The target is a bacterial polymerase nucleotidyl transferase domain-containing protein.

Target sequence: MMLREQQKVNLKIILTERLKISYSEIAEFCQRWNITELALFGSVLREDFHPNSDIDILVVYDSSCQLTLSKLLDMQEELEIKFGRAVDLVEKAMIKNPYRLANILNTYQVIYAKQ

Starting minibinder sequence: GIVRVDFEFEGERYTSVMSLNILRYSFLRNLGKILVIAGSGEILTAKEVTKDPRMRKAFLDAAQRVLEENQ

Predicted starting complex, target first:
């Protein structure tokens, strides 16, 4: 049994019960903010998720656009409003620690990817 | 390294000091721990500063300039 298979079974529950958001809402958000990939990681994908857990989100920003600290904060706050809970938004290129990055990439679940 | 972010808001000067790694890689997750000190001596957190839209803009524009200067 693979973690990937277990996470696929849980994705509809995660979106509808934990995030309370539709795929189309996520896609609209990503298109408006020039995000080319959005993924979940951390406890939101696991059984130890609880009411006070943050939502850990990894994004890839369009490399042809300038990402600023102001845009990052605005994105995080919009997601916090949409989810009704704290969000920990991380942009992939801003992760310095290669072991943290590898762990995220081995355990994450992509929700949106631009074609 | 340690960086200093200075900004002005409504005629008062503010200073925030943080590690360059925090500014580069973990700024958002540390907003509640980053101190912002007014010329008057009042101590705020970056989280409090960013709640006010105008003060947020002054702070984040200054932080962005420091980030770009330390590329």
């Amino acid at each position: 049994m693979m973690l990937r298979e277990q996470q696929k079974v849980n994705l509809k529950i995660i979106l509808t019960e934990r995030l309370k958001i539709s795929y189309s809402e996520i896609a609209e958000f990503c298109q408006r903010w020039n995000i080319t990939e959005l993924a979940l990681f951390g406890s939101v994908l696991r059984e130890d998720f609880h009411p006070n857990s943050d939502i850990d989100i990894l994004v890839v920003y369009d490399s042809s656009c300038q990402l600023t600290l102001s845009k990052l904060l605005d994105m995080q706050e919009e997601l916090e409003i949409k989810f009704g809970r704290a969000v920990d938004l991380v942009e992939k290129a801003m992760i310095k620690n290669p072991y943290r990055l590898a762990n995220i990439l081995n355990t994450y679940q992509v929700i949106y990817a631009k074609q | 390294g340690i960086v200093r972010v200075d900004f002005e808001f409504e005629g008062e000067r503010y200073t925030s000091v943080m590690s360059l790694n925090i500014l580069r890689y973990s700024f958002l997750r540390n907003l509640g721990k980053i101190l912002v000190i007014a010329g008057s001596g009042e101590i705020l957190t970056a989280k409090e500063v960013t709640k006010d839209p105008r003060m947020r803009k002054a702070f984040l524009d200054a932080a962005q300039r420091v980030l770009e200067e330390n590329q």

All the structures and binding effects here come from computation rather than measurement.

## Variant 1: L31A

We begin with L31A in the binder, and the predicted verdict is strongly detrimental. L31 sits in a loop and rests against the target's L73. With alanine there, the binder can no longer be placed on the target with confidence. A methyl group is probably too small to cover the hydrophobic surface that leucine reaches. We keep the starting design.

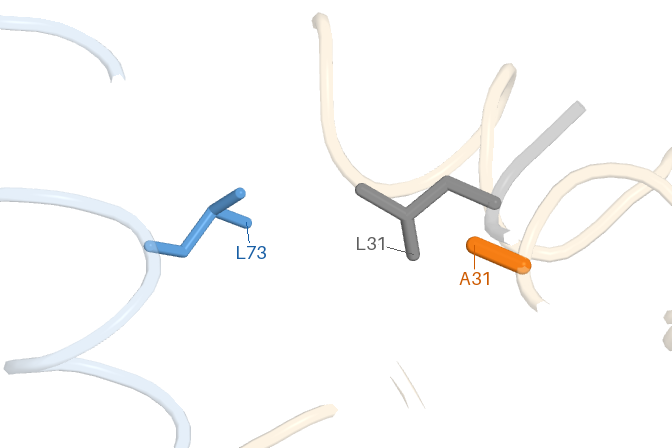
L31A beside target L73, with the old side chain in gray, the new one in orange and the target in blue. Only one of the repeated predictions is pictured each time, with dashes for its possible hydrogen bonds; only those that persist from model to model count as bonds in the text.

## Variant 2: R56V

What R56V does to predicted binding is weaken it sharply. From the binder's third helix, R56 lies against target L73 and forms salt bridges with target D74 and E77. Valine has neither the reach nor the charge to pair with those acids, which may be why no reliable complex emerges. Arginine stays.

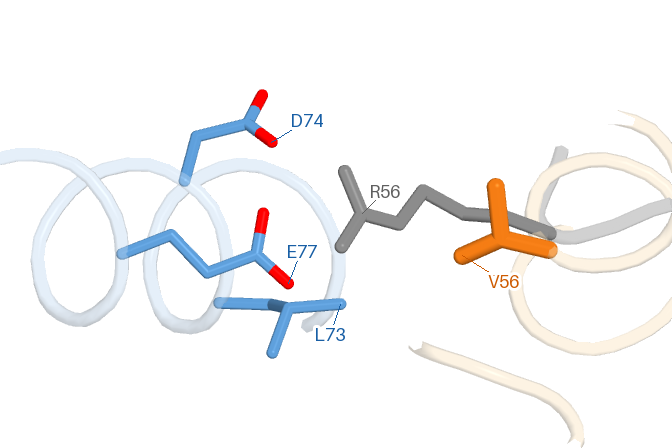
R56V with target L73, D74 and E77.

## Variant 3: L28F

The L28F variant is classed as greatly reducing computed affinity. L28, in the binder's first helix, nestles against target L72, L73 and Q76. Phenylalanine is also hydrophobic, yet it leaves the binding arrangement uncertain. The likely lesson is about shape: a broad, rigid ring may not fit where a branched leucine does. We keep leucine.

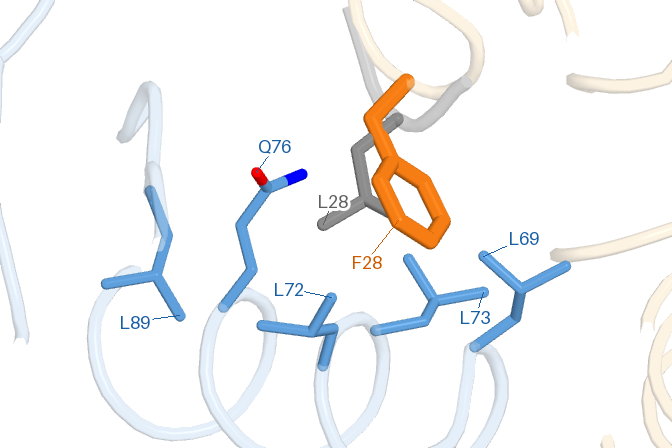
L28F among target L69, L72, L73, Q76 and L89.

## Variant 4: L44I and E68D

The short version for L44I with E68D: better predicted binding. Binder position 44, in the fourth strand, has no lasting target contact with either side chain. In the third helix, shortening E68 to aspartate removes a hydrogen bond to target Q66. These contacts don't explain the gain, and we cannot credit either change separately. Both go into the best design so far.

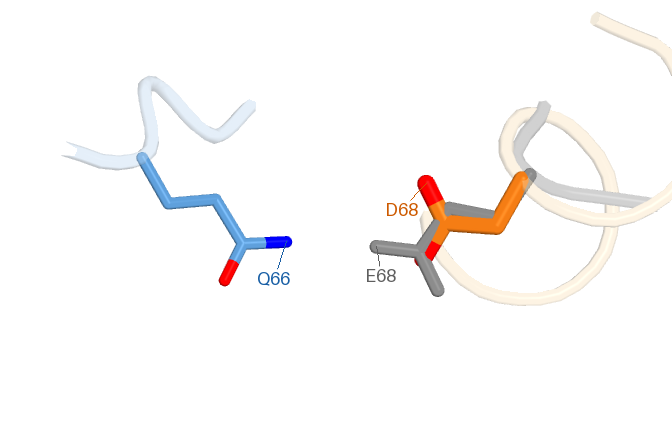
E68D beside target Q66.

## Variant 5: Y25R, G39P and T50I

According to the structural model, Y25R, G39P and T50I together greatly decrease binding. Y25, in the binder's first helix, lies against target M94 and K96, whereas arginine retains only K96 and brings a like charge toward it. Binder loop position 39 stays out of contact. Position 50, in the second helix, still meets target L73, although binder L31 no longer does. Losing the aromatic ring is a plausible cost, but the three changes are entangled, and none is kept.

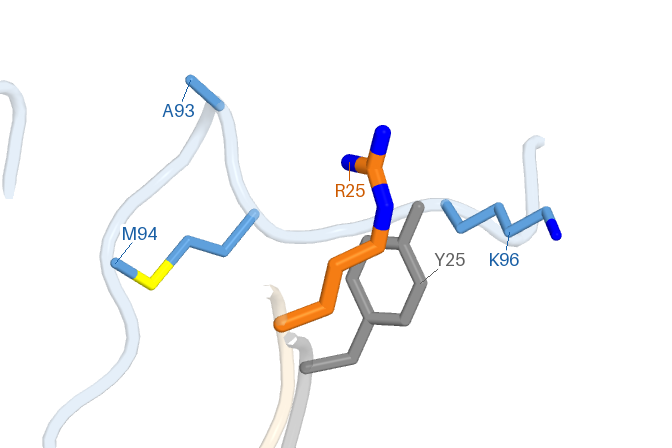
Y25R with target A93, M94 and K96.

## Variant 6: D6E, T50I and D68E

Against the best design so far, the D6E, T50I and D68E variant roughly ties on predicted affinity. Binder position 6, in the first strand, stays off the interface, while E68 regains its hydrogen bond to target Q66. Again I50 touches target L73 and binder L31 loses that contact. This suggests that T50I alone does not account for the previous drop. We carry none of these forward.

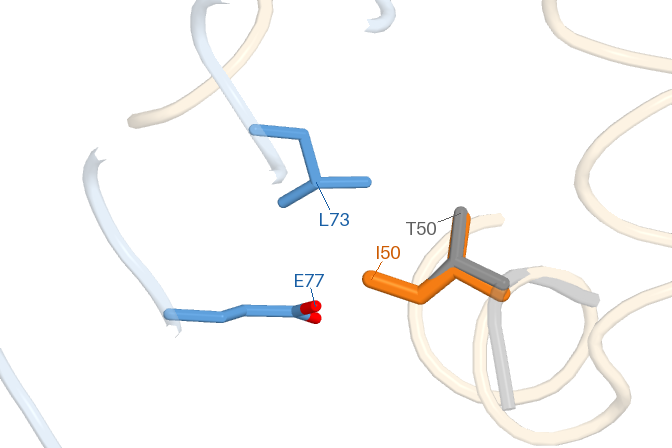
T50I near target L73 and E77.

## Variant 7: Q64D

For Q64D, the computed verdict is strongly detrimental. Q64, in the binder's third helix, touches target T68 and hydrogen-bonds to the backbone of target L69. Aspartate keeps both interactions and adds packing against L69, so the contacts alone don't account for the loss. One possibility is that a charged group pays more than a neutral amide to shed water here. Glutamine stays.

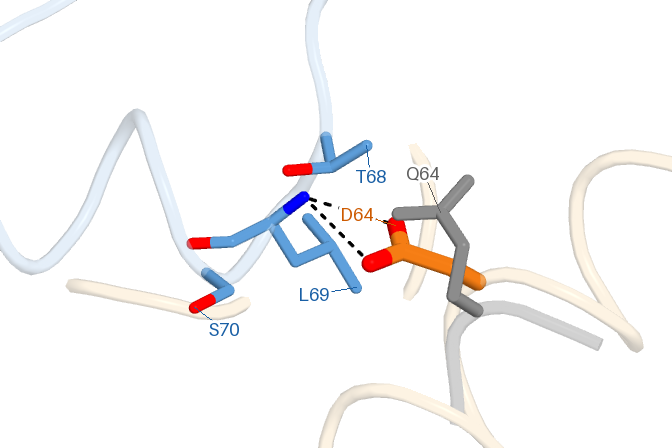
Q64D with target T68, L69 and S70.

## Variant 8: L35P

What L35P does to modelled binding is strengthen it. Position 35 lies in the binder's third strand, and neither residue makes a persistent contact with the target, so there is no direct explanation. Proline restricts the backbone and might influence how the nearby binding residues are presented, but that is conjecture. P35 joins the best design so far.

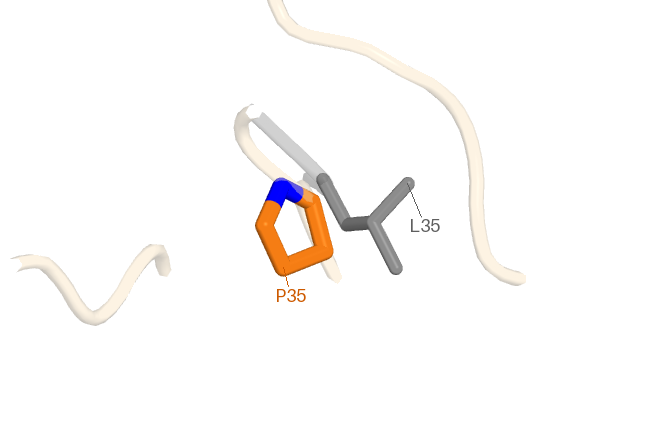
L35P, with no target residue close enough to draw.

## Variant 9: P35E, A46V and Q64E

The combination of P35E, A46V and Q64E is classed as about neutral for predicted affinity. Binder position 35 remains out of contact, as does 46 in the second helix. E64 preserves glutamine's interactions and also packs against target L69. Elsewhere, binder L23 reaches target L69 and binder L28 reaches target L89, while binder L31 lets go of target L73. Gains and losses may be cancelling out. The best design so far is unchanged.

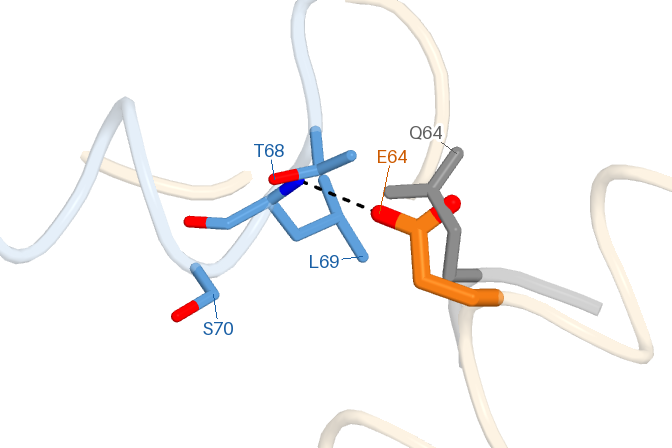
Q64E with target T68, L69 and S70.

## Variant 10: F27V, R29Q and R56H

The short version for F27V, R29Q and R56H: much worse binding is expected. No dependable placement is found, so we can only reason from the old contacts. In the binder's first helix, F27 covers target L69 and R29 sits near the like charge of target R100. Glutamine might ease that repulsion, but valine offers less surface than phenylalanine, and a short, mostly neutral histidine is unlikely to sustain the salt bridges of binder R56. All three changes are dropped.

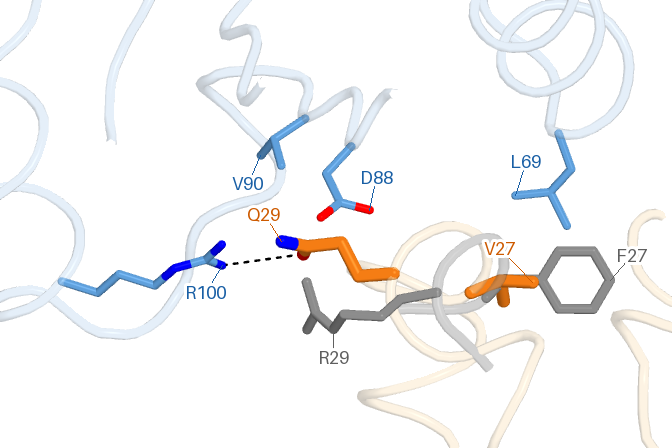
R29Q and F27V with target L69, D88, V90 and R100.

## Variant 11: L28P and D68E

In the model, L28P with D68E decreases binding to the target. Binder P28 still meets target L72, L73 and Q76, and E68 turns a glancing contact with target Q66 into a hydrogen bond. Binder R29 and L60 even gain contacts with target D88 and L69, respectively. None of that explains a loss. Proline lacks the backbone hydrogen that a helix relies on, so strain in the first helix is a reasonable suspicion. Neither change is kept.

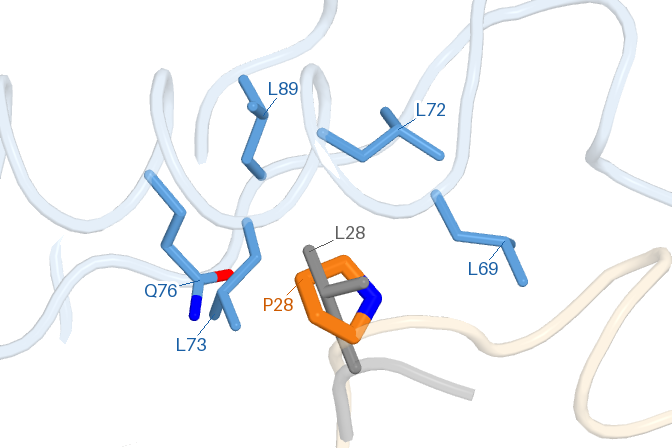
L28P among target L69, L72, L73, Q76 and L89.

## Variant 12: F27Y, L28F and L67I

Against the best design so far, the F27Y, L28F and L67I variant loses heavily on computed affinity. Beforehand, binder F27 and L67, from the first and third helices, both contact target L69, while binder L28 meets target L72, L73 and Q76. Afterward, the complex is too uncertain to read. L28F had that effect alone in the starting design and may suffice here, so we learn little about the other two. We set the variant aside.

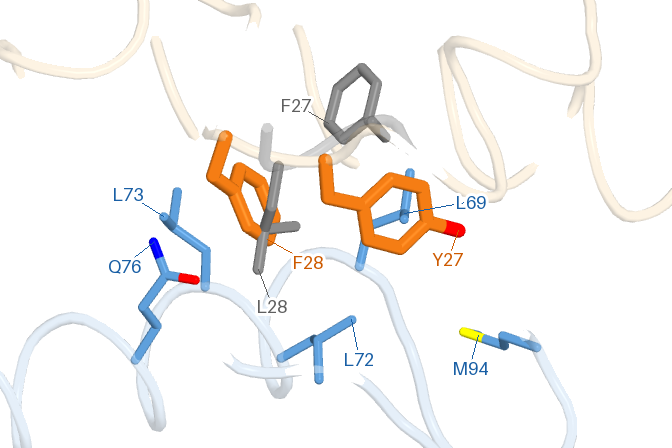
L28F and F27Y with target L69, L72, L73, Q76 and M94.

## Variant 13: N21D, S26D and I43V

For N21D, S26D and I43V, the predicted verdict is beneficial. N21, in the binder's first helix, only grazes target K96, whereas aspartate settles against it and forms a salt bridge. Binder positions 26, in the same helix, and 43, in the fourth strand, have no regular target partner before or after. Binder R29 also gains contact with target D88. The new charge pair is the most obvious explanation, though it is not tested alone. All three changes enter the best design so far.

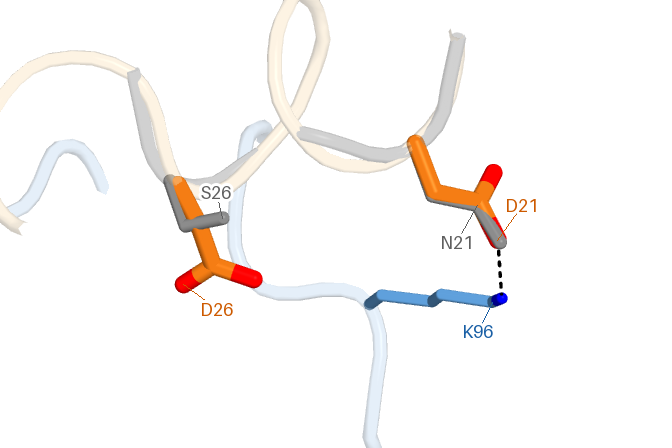
N21D and S26D, shown with target K96.

## Variant 14: D21K, Y25R and D26Y

What D21K, Y25R and D26Y do to predicted binding is weaken it severely. Binder K21 loses contact with target K96, salt bridge included, and R25 again gives up target M94. Binder Y26 merely brushes target R100, while binder R29 trades its packing against target D88 for a salt bridge. We have removed two acids and added two bases near a positive part of the target, which probably makes a poor electrostatic match. Nothing is carried forward.

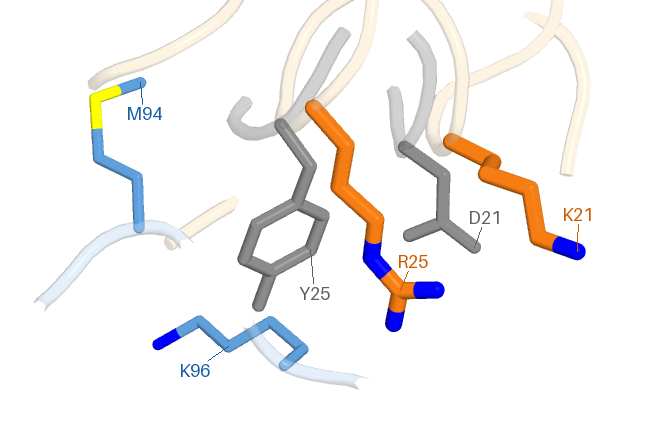
Y25R and D21K with target M94 and K96.

## Variant 15: L60M

L60M is classed as roughly neutral for modelled affinity. In the binder's third helix, leucine touches target S70, while methionine lies against target L69 and L73 instead. Binder R29 loses its contact with target D88. This position seems able to accommodate either hydrophobic chain, and with no clear gain we keep leucine.

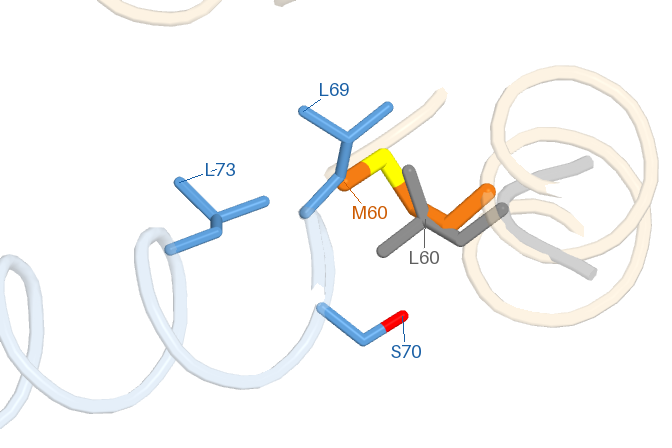
L60M with target L69, S70 and L73.

## Variant 16: D26N and Q64E

The short version for D26N with Q64E: much worse predicted binding. Binder position 26 remains out of contact, and E64 keeps both the packing against target T68 and the hydrogen bond to the target's L69 backbone. Binder L60 gains target L69, while binder R29 loses target D88. Such modest shifts hardly explain the drop. Charge at either changed position could matter, but Q64E appeared in a neutral combination earlier, so we cannot simply blame glutamate. Both changes are left behind.

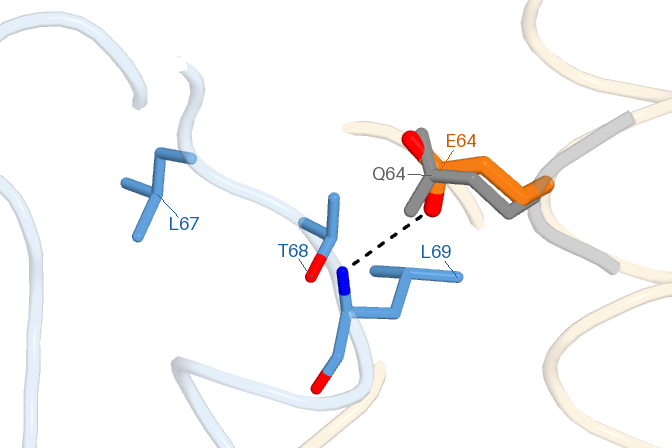
Q64E beside target L67, T68 and L69.

## Variant 17: L28R, R29G and A63G

According to the structural model, L28R, R29G and A63G greatly decrease binding. Binder R28 still touches target L72 and L73, and hydrogen-bonds to target Q76 and the backbone of target L89. G29 escapes the like charge of target R100 but loses target D88. In the third helix, binder position 63 skims target L69 either way. Binder L60 gains target L69, and binder L31 loses target L73. A charge among leucines and two helix-loosening glycines may outweigh the new hydrogen bonds. The variant is not kept.

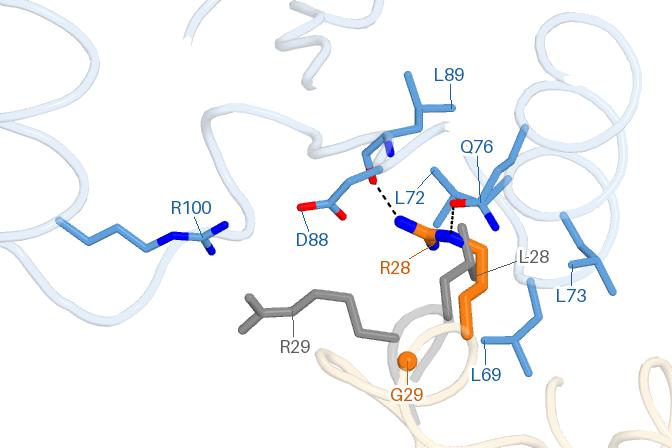
L28R and R29G with target L69, L72, L73, Q76, D88, L89 and R100.

## What this target wants

The overall best design is variant 13, which carries N21D, S26D, L35P, I43V, L44I and E68D. It is predicted to bind far better than the starting design, with a confidently modelled interface.

Final sequence: GIVRVDFEFEGERYTSVMSLDILRYDFLRNLGKIPVIAGSGEVITAKEVTKDPRMRKAFLDAAQRVLDENQ

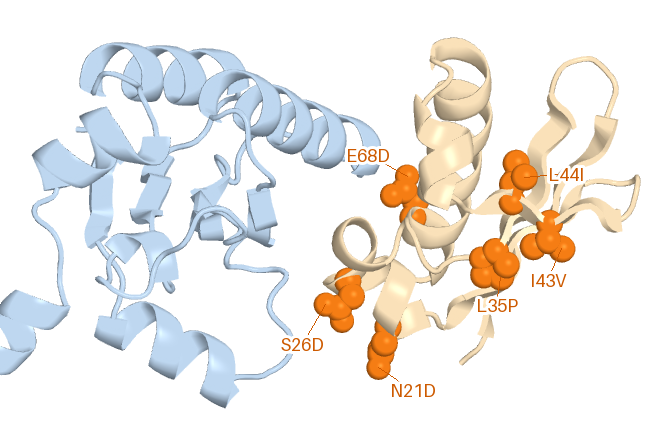
The final complex, with the target in pale blue, the binder in pale orange and side chains that differ from the start as orange spheres.

The predictions favor hydrophobic cover for the target's L69, L72 and L73, supplied by binder F27, L28, L31 and L67. The clearest evidence is for leucine at 28 and 31, where single changes are very costly. Nearby, binder position 60 accepts leucine or methionine, and 50 appears to accept threonine or isoleucine.

Around that patch, the predictions favor complementary polar groups: arginine at binder position 56 for target D74 and E77, and glutamine at 64 for the target's L69 backbone. Evidence from combined changes also supports aspartate at binder position 21 for target K96, and tyrosine at 25 against target M94 and K96. Away from the interface, proline at 35 improves on leucine for reasons the contacts don't reveal.

The predictions argue against shrinking binder L31 to alanine, replacing R56 with a short neutral residue, or putting phenylalanine at 28 or aspartate at 64. With less certainty, they disfavor positive charges facing target K96, arginine at binder position 28, and new prolines or glycines in the binding helices. Several variants gain contacts and still lose predicted affinity, so an added contact has to be weighed alongside shape, charge and backbone fit.